Researcher: The target is V-type sodium ATP synthase subunit F from Bacillota.

Target sequence: MKSVIISADNVTNLGMRLAGITGFVAKNEAEMRRAFKAATIDDTLGVVIITEEVFNTIKDEVTKHKDKGKKPLVVTIPGRKGLEDKDFLMKYIKGSIGIKVD

Starting antibody Fv: VH: EVQLVESGGGLVQPGGSLRLSCAASGFTFSDYTMHWVRQAPGKGLEWVASIRVSDGGTSYADSVKGRFTISADTSKNTAYLQMNSLRAEDTAVYYCARLLDERYDDDEYIFGFDYWGQGTLVTVSS VL: DIQMTQSPSSLSASVGDRVTITCRASQSIIILLAWYQQKPGKAPKLLIYSASNLASGVPSRFSGSRSGTDFTLTISSLQPEDFATYYCQQFWYPFTFGQGTKVEIK

Co-folded model of the target and the binder:
């Protein structure tokens, strides 16, 4: 199962890359919507990770996708937490998608 | 039938101006972003500018910023490229192309320019 | 800005050959890539959209694939009408094209 992260800043993206998650930096609403749409139609992805800043910007598109109940699953992370502690972040993601942590 | 028809090309001296038009038909113009792509003789393709028809949002390649202006007139289903301060390196065939606005709610969204015009030649020479 | 490195710049091939052309993106672009065919004096024609989907009316011998940031256009059995220049294009900002690959008859 492949994952990507969409974030508004390079530091969050770099932190996820060091944890082995491919990242995509989107600097404005148009880029965020394009990245999210591309991720939702990429059939190789199981999980798309977005930061709170991205979620708040494109909430309508994210909610619409979640209401469909289709792959990929979308997980929203706190930007600061995703930046600072990759073990916390992986536990948070696993908890958000219903996979037991340990 | 989707059609894009460019016009307005010609011969112009350096420092001059031209306005290109891209007349669109066969689709809902306001659902799209419109793009200009140029190709210098014997060279590759270069993206120049885009406009989101619905809200007028624009973007430009660094090579043309401050000199070129893209616009759209929804009453005429036409996009324009105003080219000022033309230089020899602006000599190219100019194509227009369309891309569905990504705010369009379609699970089958196409990332690709599916229709292009035939191109119009701009020659900048003294 | 995203750089698209397209290779090779040209190749010679015979009718019936399998041809592959590669574009490498300087960063992840997910599926934000298209492939075009262009013949002399004509506008580009969309072959592959969203990295791997065949455009309407394009023969099934054309295919697109992705591995990470490497994108590949494959022509499974080259036909006489396939001698042309091929371009990739990324759809991130700015929308840059690869340098092109000229496919010539051997």
């Amino acid at each position: 199962m492949k994952s990507v992260i969409i974030s508004a800043d390079n530091v969050t993206n770099l932190g996820m890359r060091l944890a082995g998650i491919t990242g995509f930096v989107a600097k404005n609403e148009a880029e965020m919507r394009r990245a999210f749409k591309a991720a939702t139609i990429d059939d190789t992805l199981g999980v798309v990770i977005i930061t709170e800043e991205v979620f708040n910007t494109i909430k309508d598109e994210v909610t619409k996708h979640k209401d469909k109940g289709k792959k990929p699953l979308v997980v929203t992370i706190p930007g600061r937490k995703g930046l600072e502690d990759k073990d916390f972040l992986m536990k948070y993601i696993k908890g958000s998608i219903g996979i037991k942590v340990d | 039938e989707v059609q894009l028809v460019e016009s307005g090309g010609g011969l112009v001296q350096p420092g001059g101006s031209l306005r290109l038009s891209c007349a669109a038909s066969g689709f809902t113009f306001s659902d799209y972003t419109m793009h200009w792509v140029r190709q210098a003789p014997g060279k590759g393709l270069e993206w120049v500018a885009s406009i989101r028809v619905s809200d007028g949002g624009t973007s430009y390649a660094d090579s043309v910023k401050g000199r070129f202006t893209i616009s759209a007139d929804t009453s005429k289903n036409t996009a324009y490229l105003q080219m000022n301060s033309l230089r020899a390196e602006d000599t190219a065939v100019y194509y227009c192309a369309r891309l569905l606005d990504e705010r369009y709610d379609d699970d089958e969204y196409i990332f690709g320019f599916d229709y292009w015009g035939q191109g119009t030649l701009v020659t900048v020479s003294s | 800005d995203i750089q698209m490195t397209q290779s090779p710049s040209s190749l010679s091939a015979s009718v019936g050959d399998r041809v592959t052309i590669t574009c490498r993106a300087s960063q992840s672009i997910i599926i934000l890539l298209a492939w075009y065919q262009q013949k002399p004096g004509k506008a580009p024609k969309l072959l592959i959209y969203s990295a791997s989907n065949l455009a309407s009316g394009v023969p099934s011998r054309f295919s697109g694939s992705r591995s990470g940031t490497d994108f590949t256009l494959t022509i499974s059995s080259l036909q006489p009408e396939d001698f042309a220049t091929y371009y990739c294009q990324q759809f991130w900002y700015p929308f840059t094209f690869g340098q092109g690959t000229k496919v010539e008859i051997k």

Modeller: All structures and binding effects here are computed, not measured, and may be mistaken.

Researcher: Take Y104D in the heavy chain (HC), numbering each chain sequentially. The backbone of HC Y104 hydrogen-bonds to target K37. Would this mutant bind any differently from the starting design, our baseline?

Modeller: Yes, more weakly, the prediction says. No reliable pose emerges, so the cause is uncertain. Aspartate could make the same backbone bond, but another acid in an already acidic CDR-H3 may unsettle the loop.

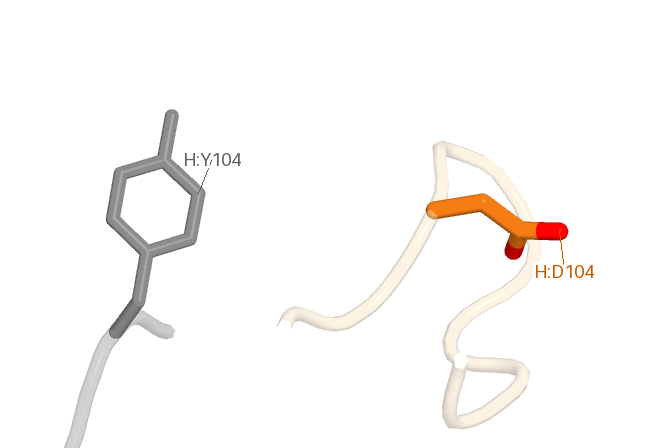
HC Y104D overlaid on the earlier pose, with the old side chain gray, the new one orange, and no target residue (blue in these close-ups) near enough to draw. Throughout, dashed lines are the polar contacts of just the one model drawn; a bond that most other predictions lack is treated as absent in the text.

Researcher: Next is HC E102R + light chain (LC) I29T. HC E102 forms a salt bridge with target R34, while LC I29 only grazes target F24. Would this mature affinity?

Modeller: No, predicted affinity erodes sharply, and the pose is unreliable. Arginine facing target R34 probably turns attraction into repulsion, though I29T may contribute.

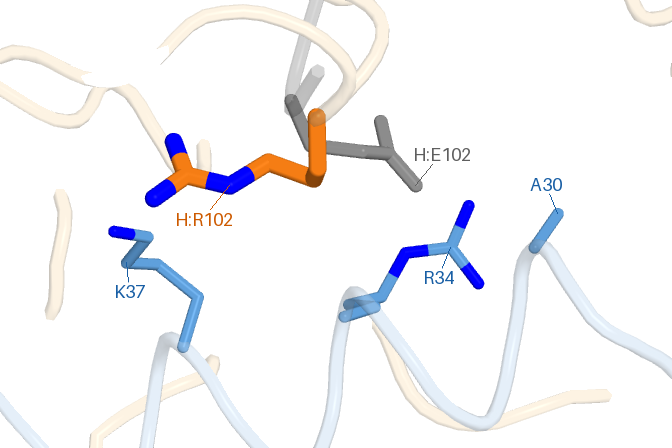
HC E102R with target A30, R34 and K37.

Researcher: LC L32 rests against target R34 and A38, and LC F95 against R34. How do you rate LC L32V + F95M?

Modeller: Most likely neutral for predicted binding. Both new side chains only brush their partners, and LC I30 loses target A39 and D42. The contacts don't explain why the looser fit is tolerated. The baseline stays.

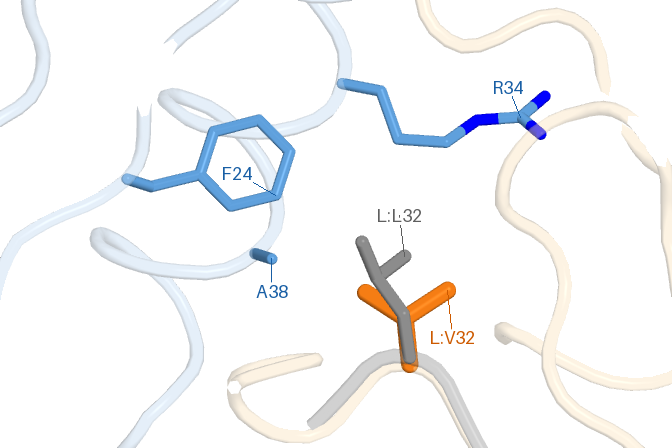
LC L32V with target F24, R34 and A38.

Researcher: HC R103 lies against target R33, and LC I30 against target F24, A38, A39 and D42. Which binds more tightly, HC R103G + LC I30V or the baseline?

Modeller: The baseline is predicted to. The mutant has no dependable pose. Glycine may loosen the loop, or valine may underfill a nonpolar patch, but this pair can't separate the two.

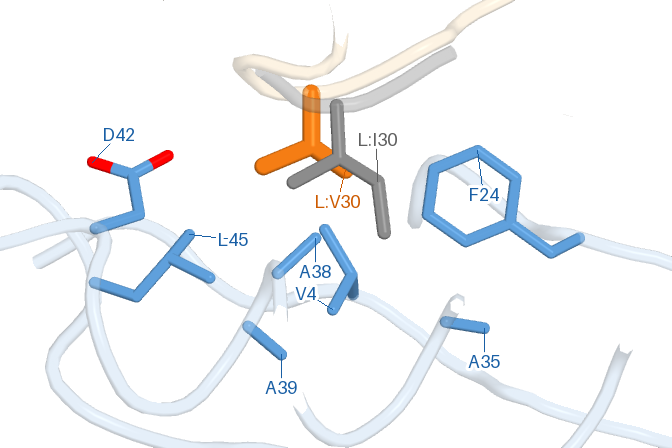
LC I30V with target residues including F24, A38, A39 and D42.

Researcher: HC D105 forms a salt bridge with target K64. Would you anticipate poorer binding from HC D105Q?

Modeller: No, comparable binding is anticipated. Glutamine just skims target K37, while HC D106 takes over the bridge to K64. That neighbouring acid probably compensates. We keep the baseline.

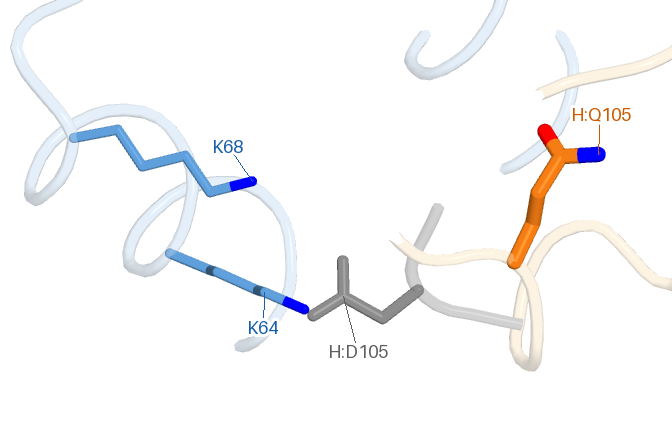
HC D105Q with target K64 and K68.

Researcher: Consider HC L100P + LC F91N + LC F95Y. HC L100 has no lasting target contact, the LC F91 backbone hydrogen-bonds to target R34, and LC F95 leans on R34. Would binding change?

Modeller: Yes, it is predicted to strengthen, so this becomes the baseline. HC P100 stays off the target and LC N91 keeps the backbone bond. LC Y95 adds a hydrogen bond to target R34, and LC Y93 now meets target E31. Tyrosine's hydroxyl plausibly helps hold the arginine, but proline might also stiffen CDR-H3, and no single replacement can take the credit.

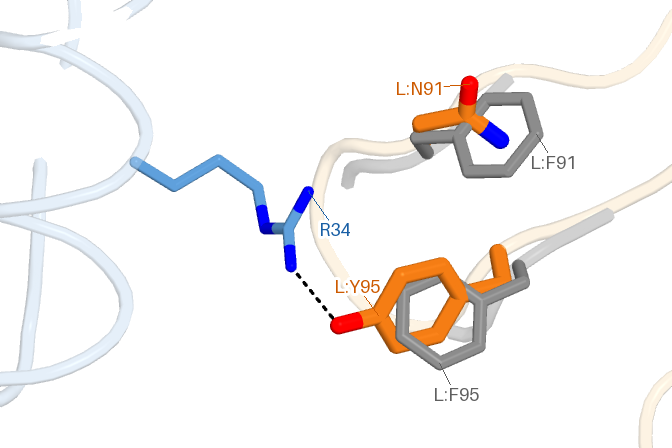
LC F95Y and F91N with target R34.

Researcher: In this baseline, LC I30 touches target F24 and A39. Is LC I30V alone affinity-maturing?

Modeller: No, computed affinity falls. Valine sits against target A38 instead, apparently too short to span the gap between the F24 strand and the helix. It may account for some of the earlier predicted loss with HC R103G too.

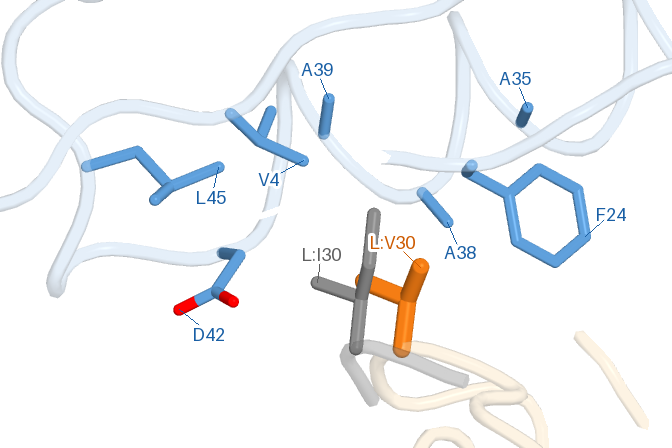
LC I30V with target residues including F24, A35, A38 and A39.

Researcher: HC D105 still pairs with target K64. What is your rating of HC D105E?

Modeller: Probably neutral, going by the prediction, so it isn't adopted. The backbone of HC E105 hydrogen-bonds to target K37, and HC D106 again picks up K64. The loop seems able to supply that acid from either position.

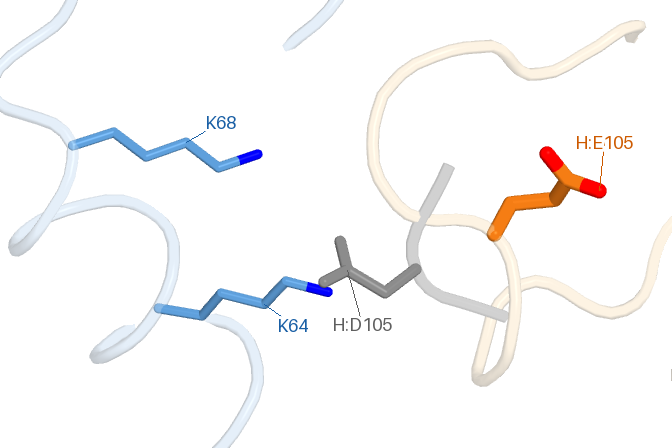
HC D105E with target K64 and K68.

Researcher: Now LC I31N + W92Y + Y93R. LC I31 contacts target A38, I41 and D42; LC W92 covers target F24, A26, E31, R34 and A35; LC Y93 touches E31. Does the mutant or the baseline bind tighter?

Modeller: The baseline, as modelled. LC N31 hydrogen-bonds to the target A38 backbone, LC Y92 and R93 both bond to the target V25 backbone, and R93 forms a salt bridge with target E31. Yet much of the isoleucine and tryptophan packing disappears. Polar groups must shed water to bond, so they may not repay the lost nonpolar burial.

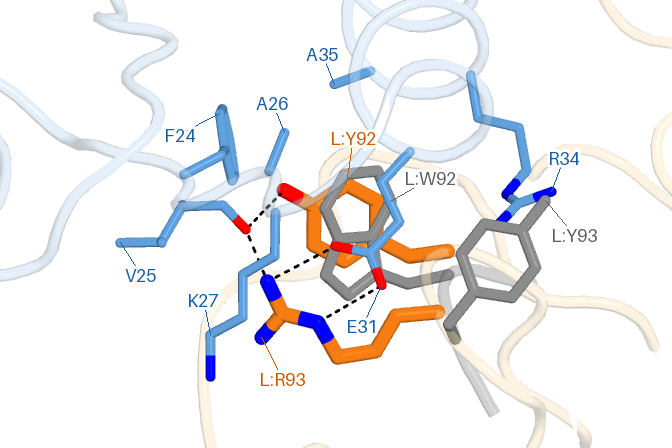
LC W92Y and Y93R with target residues including F24, V25, E31 and A35.

Researcher: Should we expect weaker binding from LC I31D, again replacing the isoleucine on target A38, I41 and D42?

Modeller: Yes, weaker binding is expected. Aspartate makes no stable contact, and LC R66 loses its salt bridge with target D42. An acid is probably unwelcome on a nonpolar patch bordered by another acid.

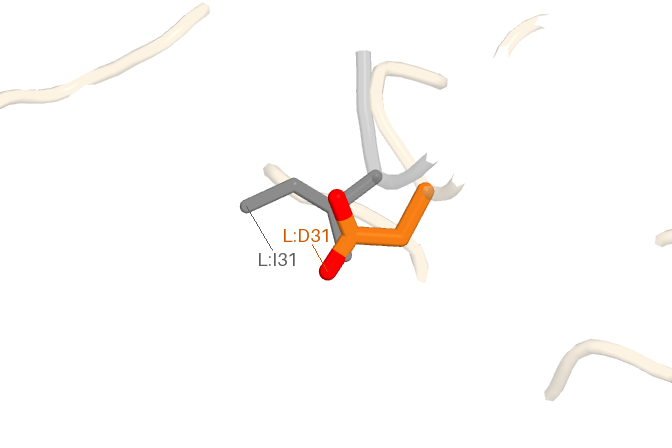
LC I31D, with the old binder overlaid on the new pose and no target residue near enough to draw.

Researcher: HC Y109 lies against target K37. Would HC Y109H make a difference to binding?

Modeller: Yes, the prediction is for stronger binding, and it becomes the baseline. Histidine keeps the K37 contact, while LC L32 loses target R34 and LC Y93 eases off target E31. The smaller ring may fit better, but the contacts don't explain the gain.

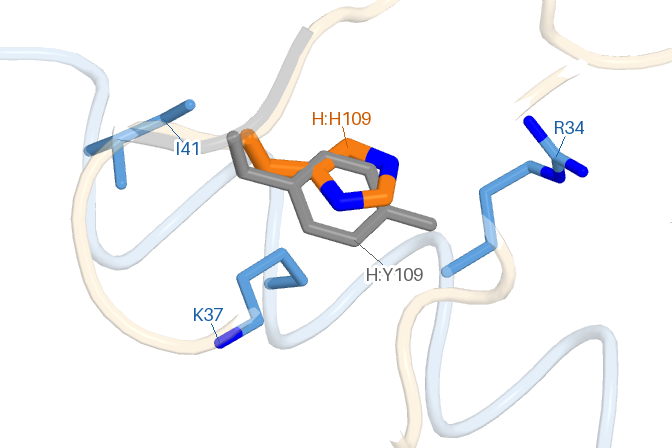
HC Y109H with target R34, K37 and I41.

Researcher: Would LC I31L count as affinity maturation? The isoleucine still sits on target A38, I41 and D42.

Modeller: No, it erodes predicted affinity. Leucine touches the same residues, and neighbouring LC I30 and L32 even gain contacts, so the cause isn't evident. Isoleucine's particular shape may suit this end of the helix.

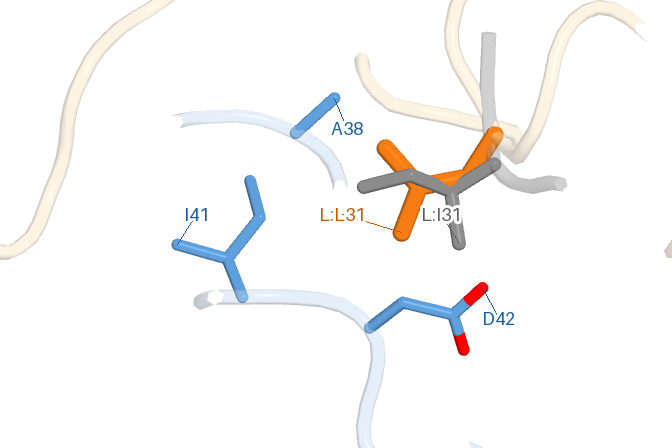
LC I31L with target A38, I41 and D42.

Researcher: HC D31, in CDR-H1, makes no persistent target contact. How does HC D31G rate?

Modeller: Neutral in the model, most likely because glycine is equally out of contact. The baseline is unchanged.

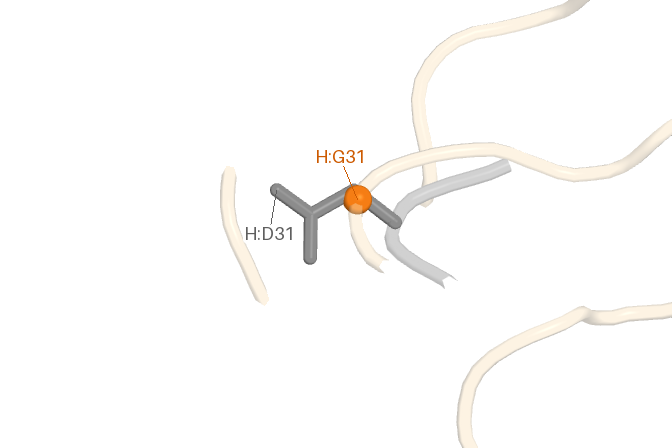
HC D31G, with no target residue near enough to draw.

Researcher: HC R103 now forms a salt bridge with target E29 but sits near the positive target R33. LC S28 grazes target T22 and F24. Between HC R103S + LC S28R and the baseline, which binds more tightly?

Modeller: The mutant is predicted to, and it is carried forward. HC S103 leaves the target, giving up both the bridge and the repulsion. LC R28 hydrogen-bonds to the backbones of target S3 and T22 and to the T22 side chain, and lies along target V4. Its reach probably adds an anchor beside the strands, although either replacement could contribute.

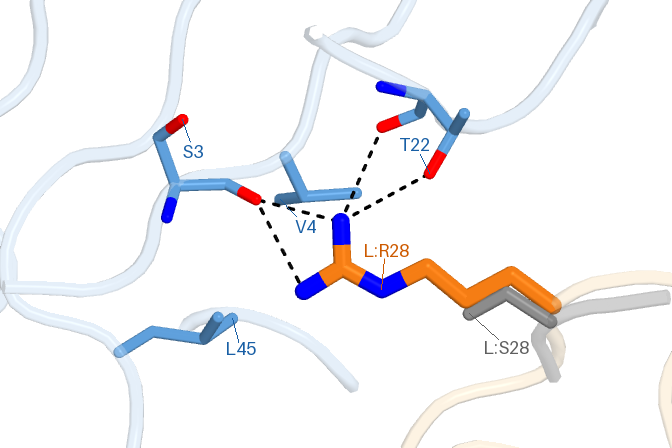
LC S28R with target S3, V4, T22 and L45.

Researcher: Take HC D106E + LC R28S + LC I31V. HC D106 pairs with target K68, near the acidic E61. LC R28 holds target S3, V4 and T22, and LC I31 covers target A38, I41 and D42. Would you anticipate weaker binding?

Modeller: Yes, much weaker binding is anticipated. HC E106 has no lasting contact, LC S28 merely brushes target T22 and F24, and LC V31 keeps isoleucine's partners. Losing both the arginine's bonds and the K68 bridge is a plausible cause, though valine may also cost something.

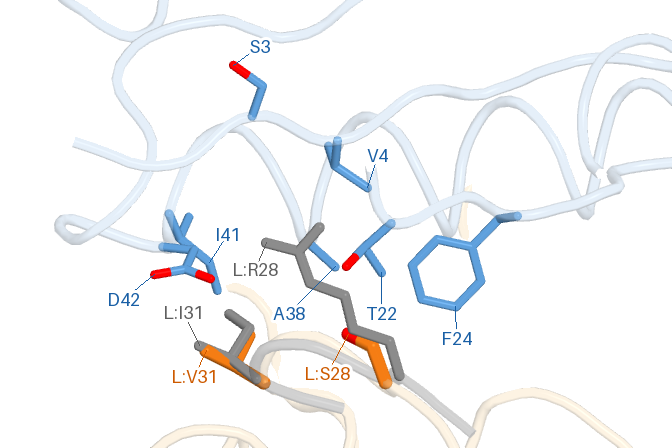
LC R28S and I31V with target residues including S3, T22, A38 and I41.

Researcher: Next, HC F111Y + LC R28I + LC Y93F. HC F111 rests on target K37 and A38, LC R28 bonds to target S3 and T22, and LC Y93 scarcely reaches target E31. Would this bind differently?

Modeller: Yes, more weakly in the prediction. HC Y111 hydrogen-bonds to the target A38 backbone but loses K37, and LC F93 settles against target E31. LC I28 touches target T22 and G23 without arginine's hydrogen bonds. That again suggests those bonds matter, though the other replacements cloud the comparison.

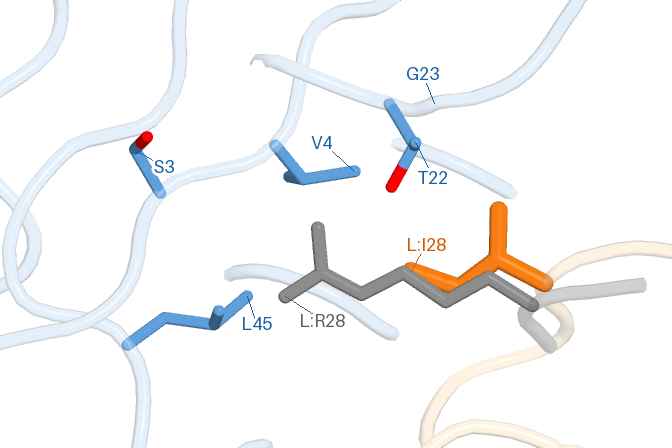
LC R28I with target S3, V4, T22, G23 and L45.

Researcher: Would HC E102K + LC I31M + LC Y95N mature affinity? HC E102 touches target R33 and forms a salt bridge with R34, LC I31 sits on target A38, I41 and D42, and LC Y95 hydrogen-bonds to R34.

Modeller: No, predicted affinity drops steeply. HC K102 and LC N95 both fall out of contact, while LC M31 keeps its partners and adds a backbone bond to target D42. Stripping target R34 of both its acid and its tyrosine is the likeliest cause, consistent with the mutant containing HC E102R.

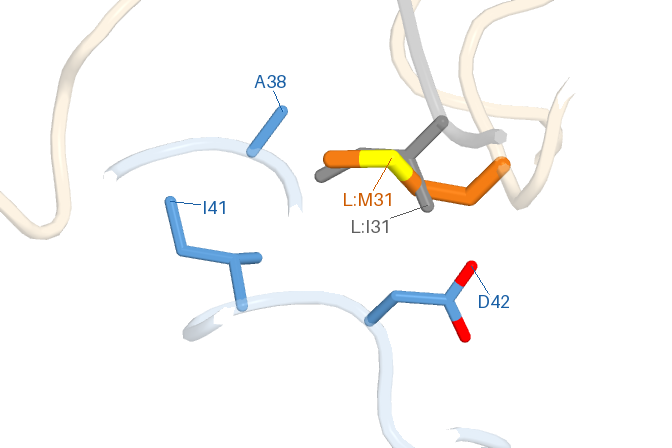
LC I31M with target A38, I41 and D42.

Researcher: Which design comes out best overall?

Modeller: The one carrying HC L100P + R103S + Y109H and LC S28R + F91N + F95Y. It is predicted to bind far better than the start, with a confidently modelled interface.

Final sequence: VH: EVQLVESGGGLVQPGGSLRLSCAASGFTFSDYTMHWVRQAPGKGLEWVASIRVSDGGTSYADSVKGRFTISADTSKNTAYLQMNSLRAEDTAVYYCARLPDESYDDDEHIFGFDYWGQGTLVTVSS VL: DIQMTQSPSSLSASVGDRVTITCRASQRIIILLAWYQQKPGKAPKLLIYSASNLASGVPSRFSGSRSGTDFTLTISSLQPEDFATYYCQQNWYPYTFGQGTKVEIK

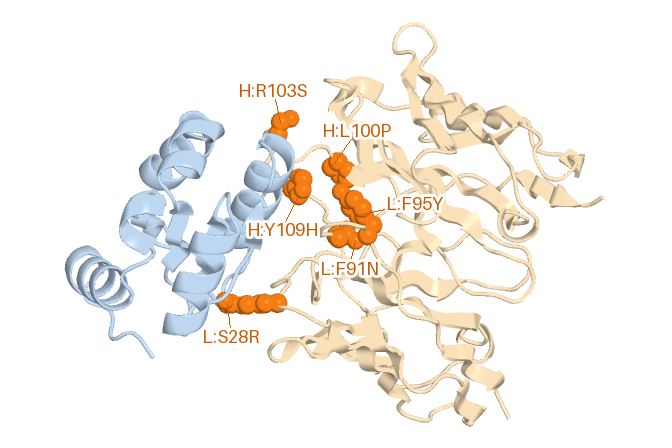
The final complex, with the target pale blue, the binder pale orange and side chains that differ from the start as orange spheres.

Researcher: What does this target want from a binder?

Modeller: The predictions favor surrounding target R34 with an acid at HC 102, a hydrogen-bonding tyrosine at LC 95 and the broad ring of LC W92. They favor nonpolar cover from target F24 across A38, A39 and I41, with isoleucine at LC 30 and 31, supported by HC F111. Histidine is preferred to tyrosine at HC 109, against target K37.

At the edges, they favor arginine at LC 28 reaching target S3 and T22. The best design also keeps LC R66 paired with target D42, and a CDR-H3 acid near target K64 or K68, though HC 105 tolerates change.

They argue against positive charge at HC 102, aspartate at HC 104 or LC 31, and trading close nonpolar packing for extra polar bonds. Even valine at LC 30 or leucine at LC 31 lowers predicted binding, so shape appears to matter there as well as chemistry.